# Substitutions in a minibinder for S-adenosylmethionine decarboxylase proenzyme

The target is the S-adenosylmethionine decarboxylase proenzyme of the Parcubacteria group: MKKKFTKTHHIIFDAFDCNKKFLNDEKFILEILFEIPKIIKMRILSGPNLVRDYDKINPGITGFAIIDKSHISIHTFVKTREIYIDVFSCQKFDYQKIKKYLFSKLKVKPEKVETLEIKYPWEK

The starting design is an 86-residue minibinder: GERRREALLRRAAAYQRKFFSLALRVFRSSGLSPEEKRDILSRIALLMAKMRRAYVQLARGELSDEEVRREAARIDAEARELGRLV

Co-folded model of the target and the binder:
Amino acid sequence: MKKKFTKTHHIIFDAFDCNKKFLNDEKFILEILFEIPKIIKMRILSGPNLVRDYDKINPGITGFAIIDKSHISIHTFVKTREIYIDVFSCQKFDYQKIKKYLFSKLKVKPEKVETLEIKYPWEK
Amino acid sequence: GERRREALLRRAAAYQRKFFSLALRVFRSSGLSPEEKRDILSRIALLMAKMRRAYVQLARGELSDEEVRREAARIDAEARELGRLV
Repeated sequence: MKKKFTKTHHIIFDAFDCNKKFLNDEKFILEILFEIPKIIKMRILSGPNLVRDYDKINPGITGFAIIDKSHISIHTFVKTREIYIDVFSCQKFDYQKIKKYLFSKLKVKPEKVETLEIKYPWEK
Repeated sequence: GERRREALLRRAAAYQRKFFSLALRVFRSSGLSPEEKRDILSRIALLMAKMRRAYVQLARGELSDEEVRREAARIDAEARELGRLV
């Protein structure tokens, strides 16, 4: 008897036309990486890790955290005013709480956000 | 359509899972110094950012399929090189 219950719970929250100061603020990004695990009630195993991308065309910040069988990533692109956030977990979490937090934190209008719960086929 | 966009973002997520799998190997490695781990993790992070944006741009019509395939191939090759360090 072998347990095989890999359920993928993955949301994408991509925001556009964001405030450049937020996108370029390491402390601001780090706050998000610490808060999302609290919202989904999971403990960080490694990180958060922050890396500045000094790309001359479109600099930004990448942050990620590894949680037990889950992960969170954030990528900002300052000149184009974009942030891409992924929350992935093998356990169900409250998608609406994360959305509500991110809208409030980023102060972005709904029409400037593309968010999606990604479905993964079991049979692959 | 929307099914196409979801399929593209699912492909980006598959790369993301690969990068996190590699990041976990780096974190758990006993053969890497803390400085080496930070360096490799930083390089992985930057590859994730590039791949993620390429697929967002493809989904929004800002890049062609061919442009993304070239970018993905280059990123995948660099990820394989990083994997040899672990």

The site is mainly a surface of β-strands. It presents hydrophobic side chains such as V51, F64 and I66, the rings of H75, F77 and Y84, and the acids D14, E82, D86 and E114, with a loop around K119 to one side. The binder meets it with helices 1 and 2.

All structures here are generated by a model, and effects on binding are predicted by scoring them, not measured. Each candidate is made from, and compared with, the current lead, initially the starting design.

## A23H and V56Y

The candidate carrying A23H and V56Y is about level with the starting design by the score. On helix 1, A23 only grazes target F64 and I66, whereas histidine hydrogen bonds to target H71. On helix 2, tyrosine keeps valine's contacts with target F16 and Y84, reaches E114 and hydrogen bonds to D14. However, the binder shifts, and its E6 and R10 lose contacts around target K119, which may offset the gains. Neither substitution is kept.

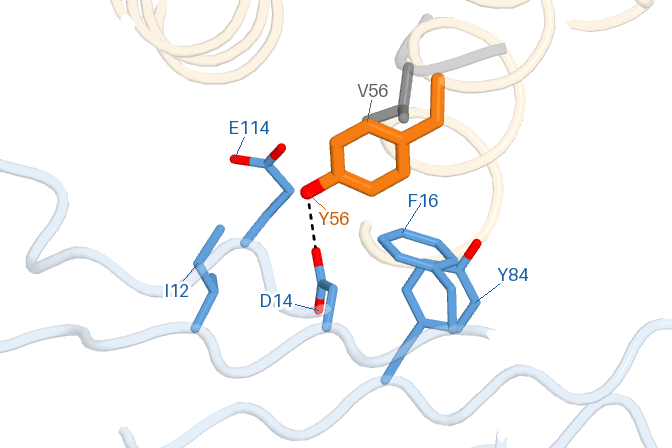
V56Y near target D14, F16, Y84 and E114, with the old binder laid onto the new pose, the old side chain gray, the new orange and target residues blue. The close-ups each come from a single predicted structure, whose polar contacts are dashed; the description keeps to bonds found in a majority of the models.

## L46I and R53L

Together, L46I and R53L on helix 2 are expected to reduce affinity greatly. Isoleucine retains leucine's contact with target V51 but not D53. Binder R53 lies against target F77 and Y84 and forms a salt bridge with E82; the shorter, neutral leucine keeps only F77. Contacts along helix 1 also rearrange. The lost charge pair is a plausible cause, although the substitutions are not separated here, and both are discarded.

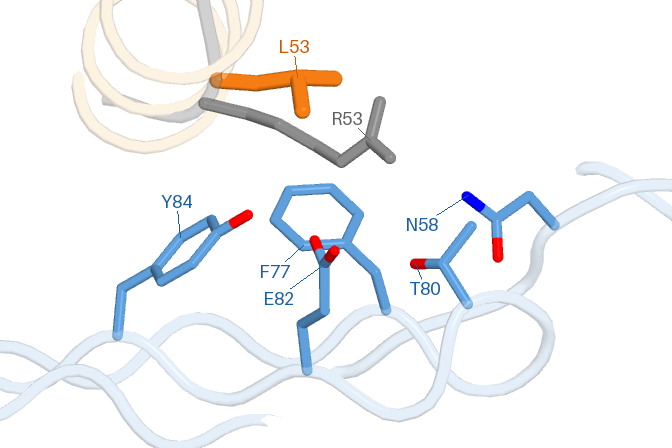
R53L beside target F77, T80, E82 and Y84.

## E6R

E6R is inferior by the score. On helix 1, glutamate rests against target L116 and hydrogen bonds to the backbone of K119. Arginine finds no stable partner, and binder R10 loses its own bond to that backbone. A carboxylate can accept a hydrogen bond from a backbone amide whereas arginine's side chain cannot, which may explain the preference. E6 stays.

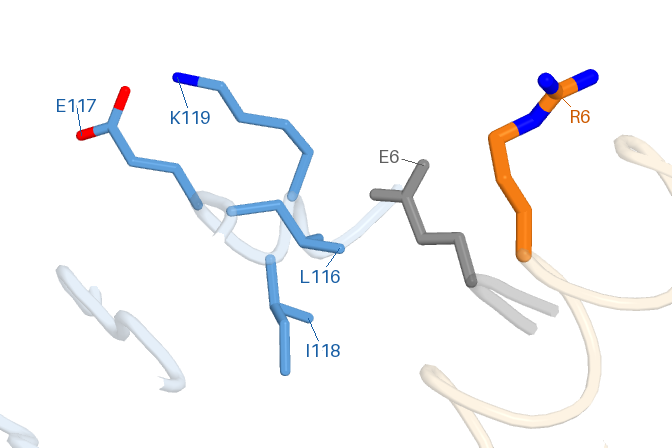
E6R alongside target L116, E117, I118 and K119.

## L46M

Substituting L46M is expected to reduce affinity, so leucine remains on helix 2. Methionine still touches target V51 but gives up D53, as isoleucine does. This suggests that leucine's particular shape matters, since neither a flexible nor a β-branched hydrophobic side chain reproduces its fit.

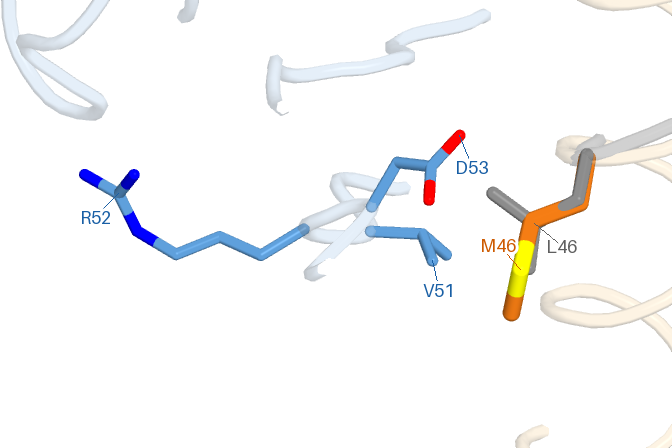
L46M opposite target V51, R52 and D53.

## L9R

With L9R, the candidate is inferior to the current lead by the score. This helix 1 position trades hydrophobic contact with target I12 for a salt bridge to E114 and contact with L116. Meanwhile, binder E6 and R10 lose their hydrogen bonds to the target K119 backbone. The new charge pair apparently fails to repay these losses, and L9 is retained.

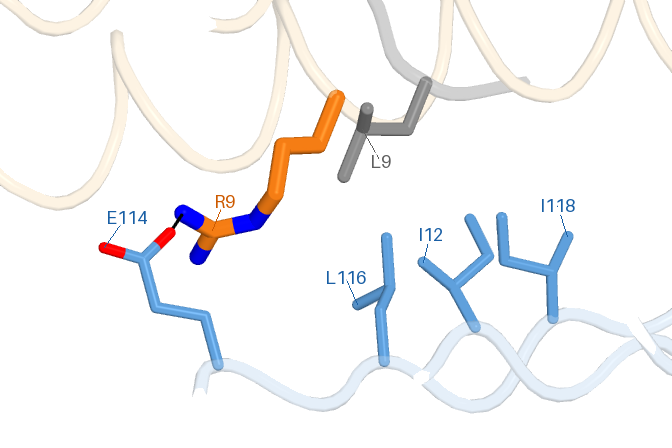
L9R among target I12, E114, L116 and I118.

## R17F and F20Q

The helix 1 pair R17F and F20Q is expected to reduce affinity and is set aside. Position 17 touches target F88 with either side chain. Binder F20 sits among target F64, I66, H71 and S73, whereas glutamine retains only H71. Removing a ring from this partly hydrophobic patch is the likelier cost, though R17F may contribute.

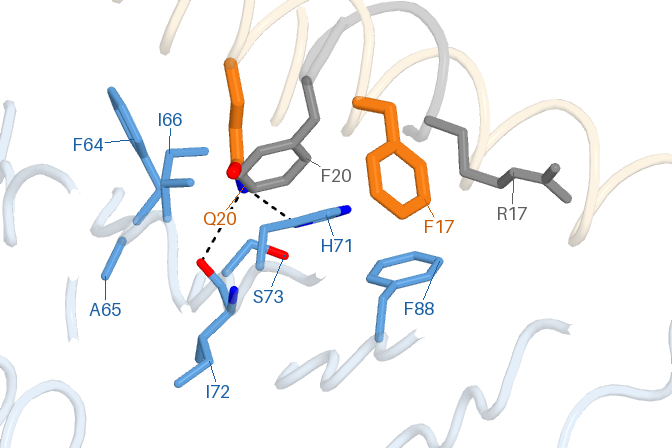
F20Q and R17F with target F64, I66, H71, S73 and F88.

## F27Q

F27Q is expected to enhance affinity. On helix 1, phenylalanine lies against S46, a small polar residue in a target loop. Glutamine hydrogen bonds to that serine, with no contact changes elsewhere. An amide probably suits this polar edge better than a large hydrophobic ring does. The candidate becomes the current lead.

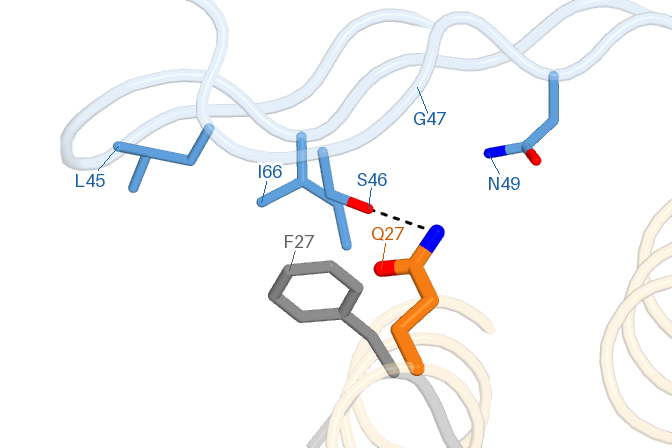
F27Q near target L45, S46, G47 and N49.

## R5K and R52Y

Adding R5K and R52Y gives a candidate that is inferior by the score. On helix 1, R5 forms salt bridges with target D14 and E114 and bonds to the E114 backbone; lysine keeps only the bridge to E114. On helix 2, R52 pairs with target D14 and D86 and lies against H75 and Y84. Tyrosine hydrogen bonds to D14 and still touches Y84, but carries no charge. Poorer compensation of the acidic cluster is a reasonable explanation, although each substitution's share is unknown. Both arginines stay.

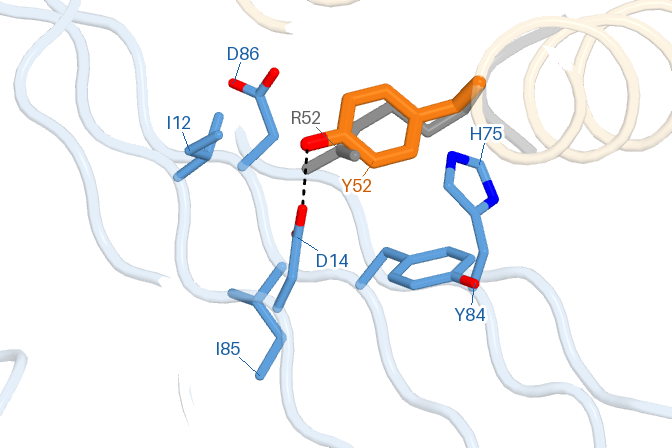
R52Y facing target D14, H75, Y84 and D86.

## A13H and L24V

A13H with L24V, both on helix 1, is expected to leave affinity about unchanged. Histidine keeps alanine's contact with target F88, adds H10 and hydrogen bonds to H71 and Y120. The shorter valine largely withdraws from target I66. Gain and loss may cancel, or the new bonds may merely replace bonds to water. The current lead stands.

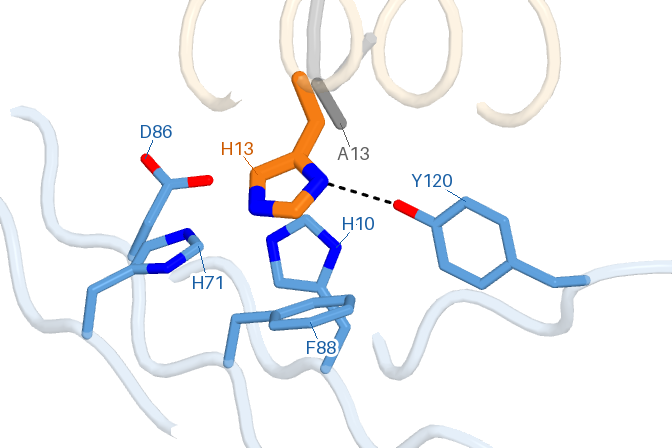
A13H among target H10, H71, F88 and Y120.

## A49L

By the score, A49L is far inferior and is rejected. Alanine on helix 2 sits against target H75, and leucine additionally reaches F77 and Y84. Yet the binder moves: helix 1 picks up contacts with target P121, while binder R5 loses its salt bridges to target D14 and E114. There seems to be too little room for leucine in the original pose, so local packing comes at the expense of distant interactions.

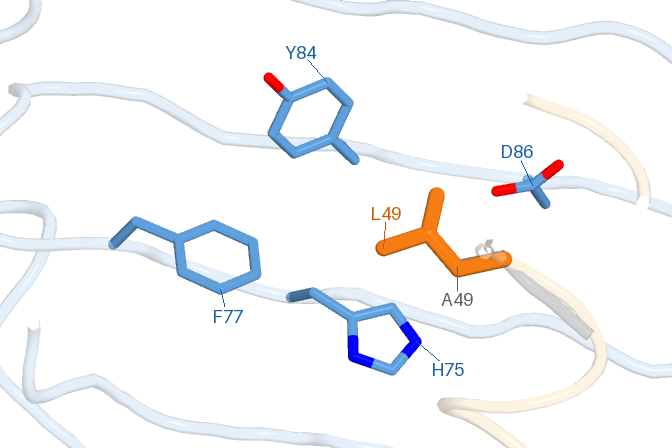
A49L against target H75, F77 and Y84, with the old binder laid onto the new pose.

## A49G

A49G is comparable to the current lead by the score. Glycine only brushes target H75 and F77, and binder A45 loses contact with target V51. Alanine's contact with H75 thus appears to contribute little, and the position tolerates shrinking much better than enlargement to leucine. The substitution is not adopted.

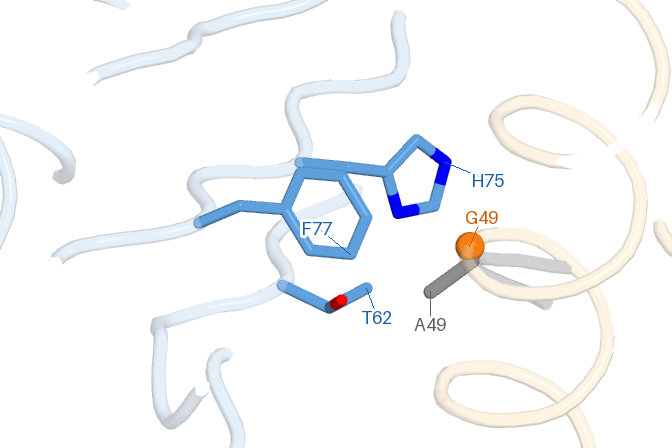
A49G near target T62, H75 and F77.

## L41K and A45G

The helix 2 substitutions L41K and A45G are together expected to enhance affinity. L41 makes only marginal contact with target N49 and F64, whereas lysine lies along N49 and hydrogen bonds to it. A45 rests on target V51, T62 and F64, while glycine just skims T62, F64 and H75. The new polar contact may help, and removing a methyl group may ease the helix's fit against the strands, but neither substitution is tested alone. Both join F27Q in the current lead.

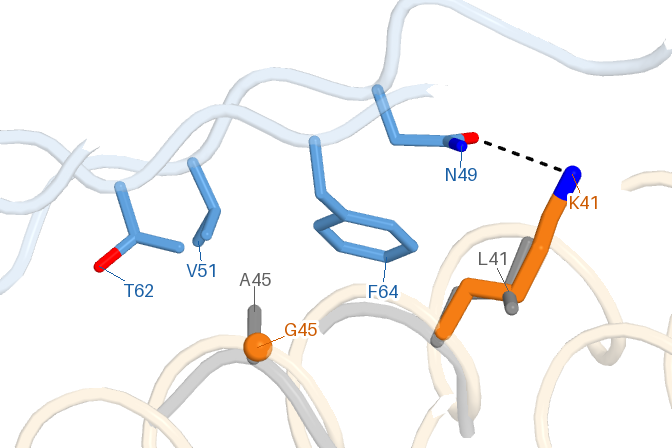
A45G and L41K across target N49, V51, T62 and F64.

## A49G in the presence of K41 and G45

Applied to this new lead, A49G is expected to have little effect on affinity. Contact with target H75 again fades, while binder R17 gains contact with target Y120. Tolerance of glycine therefore persists with another glycine one turn away, but without evident benefit, and A49 remains.

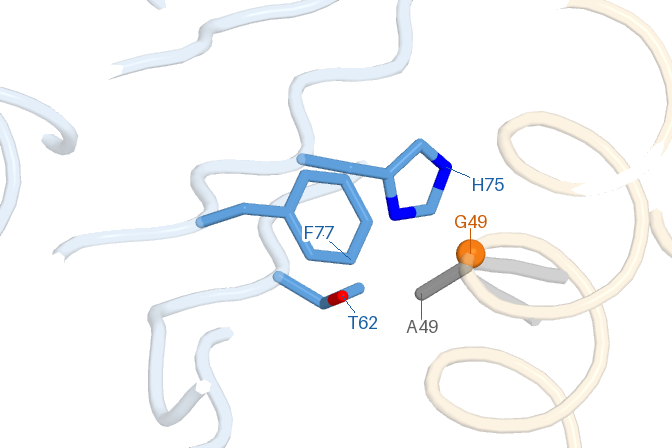
A49G with target T62, H75 and F77.

## Q16N and Q57R

The candidate with Q16N and Q57R is roughly equivalent by the score and is not carried forward. On helix 1, Q16 hydrogen bonds to target S73 and touches D86; the shorter asparagine scarcely reaches H71 and S73. Position 57 on helix 2 has no consistent target partner in either form. The bond to S73 may be dispensable, unless the added positive charge compensates from a distance.

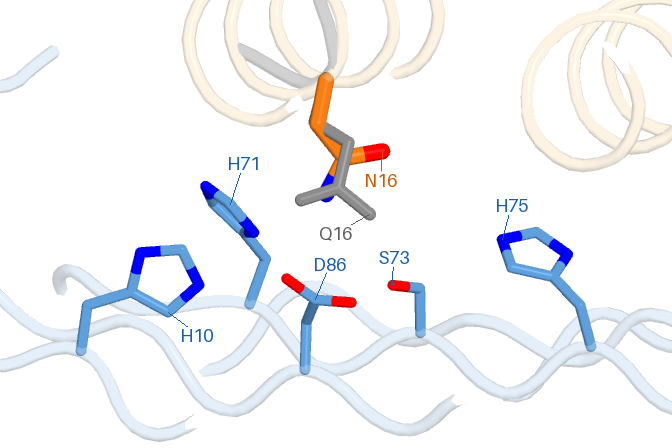
Q16N near target H71, S73, H75 and D86.

## R53G

R53G is expected to reduce affinity. In the current lead, this helix 2 arginine lies against target F77 and Y84, hydrogen bonds to T80 and pairs with E82. Glycine leaves only faint contact with the rings and may also loosen the helix. This single substitution shows the value of R53 directly and, consistent with the candidate containing R53L, suggests a need for both reach and charge. Arginine is kept.

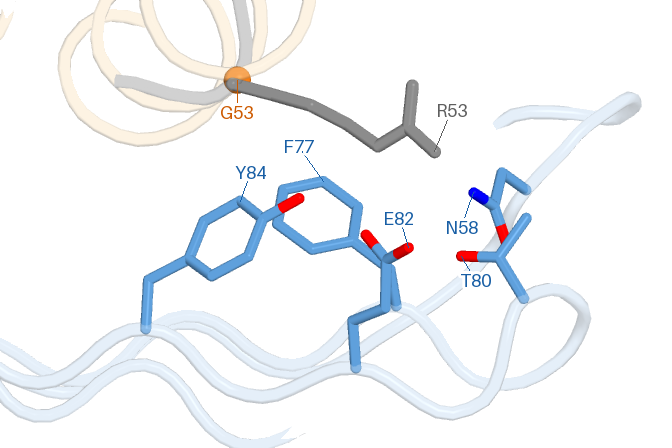
R53G beside target F77, T80, E82 and Y84.

## A23I

A23I leaves the score essentially where it is. Isoleucine turns a glancing contact between helix 1 and target F64 into firm packing. Elsewhere, some packing is gained, but binder R5 loses its salt bridge to target D14 and binder K41 its hydrogen bond to target N49. These changes may balance, and A23 is retained.

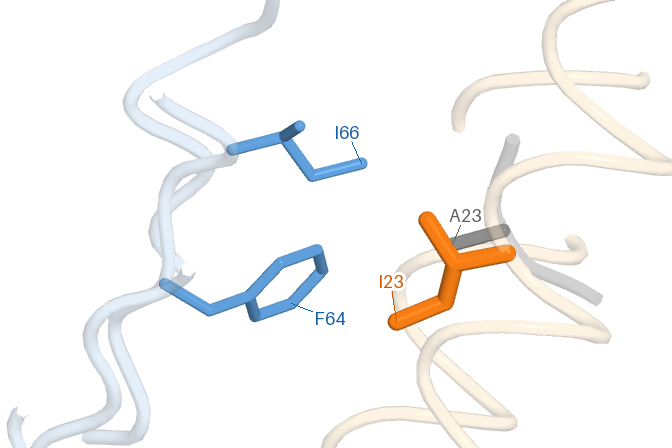
A23I next to target F64 and I66.

## S42N and A49G

Combining S42N and A49G on helix 2 is expected to make little difference to affinity. Asparagine preserves serine's contact with target V51 and hydrogen bonds to target N49, but binder K41 loses its bond to that same residue, suggesting an exchange of partners without net gain. Glycine at binder position 49 once more draws away from target H75. Neither substitution is adopted.

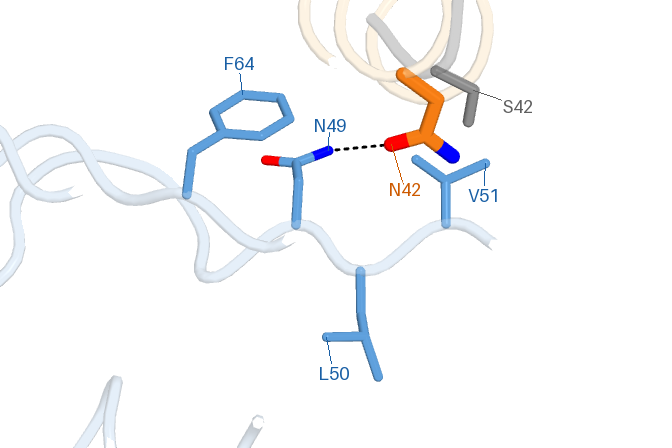
S42N near target N49, L50, V51 and F64.

## The design with F27Q, L41K and A45G

The best design overall carries F27Q, L41K and A45G: GERRREALLRRAAAYQRKFFSLALRVQRSSGLSPEEKRDIKSRIGLLMAKMRRAYVQLARGELSDEEVRREAARIDAEARELGRLV

It is superior to the starting design by the score, and its interface is predicted with confidence.

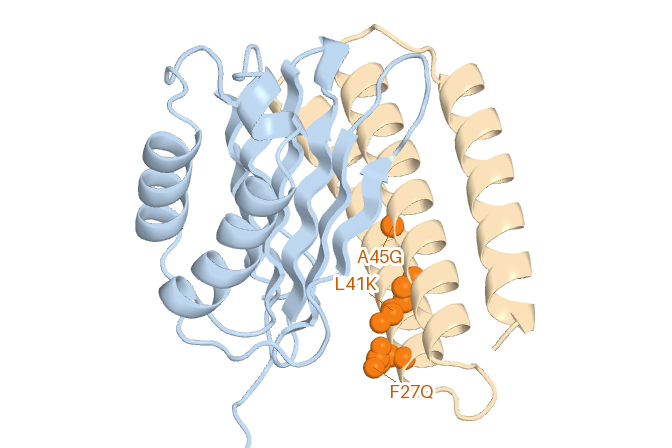
The whole final complex, with the target pale blue, the binder pale orange and the side chains that differ from the start as orange spheres.

## What the target wants from a binder

The predictions favor arginines facing the target's acids: binder R5 at target D14 and E114, binder R52 at target D14 and D86, and binder R53 at target E82 and the neighboring rings. The evidence is clearest for R53, since R5 and R52 are changed only together. They also favor an acceptor such as binder E6 at the target K119 backbone, leucines at binder positions 9 and 46 and, probably, an aromatic ring at position 20 against target F64 and I66.

Near target S46 and N49, polar side chains are preferred: glutamine at binder position 27, and lysine at 41 combined with glycine at 45. The Q27 hydrogen bond is not among the final design's steady contacts, so its benefit may lie partly in removing the phenylalanine. Binder position 49 is best kept small, while the changes tried at 13, 16, 23, 24, 42, 56 and 57, mostly in pairs, make little difference.

The predictions disfavor bulk at binder position 49, removal of the paired arginines, and new local contacts that cost helix 1 its hold on the target's acidic cluster or the K119 loop.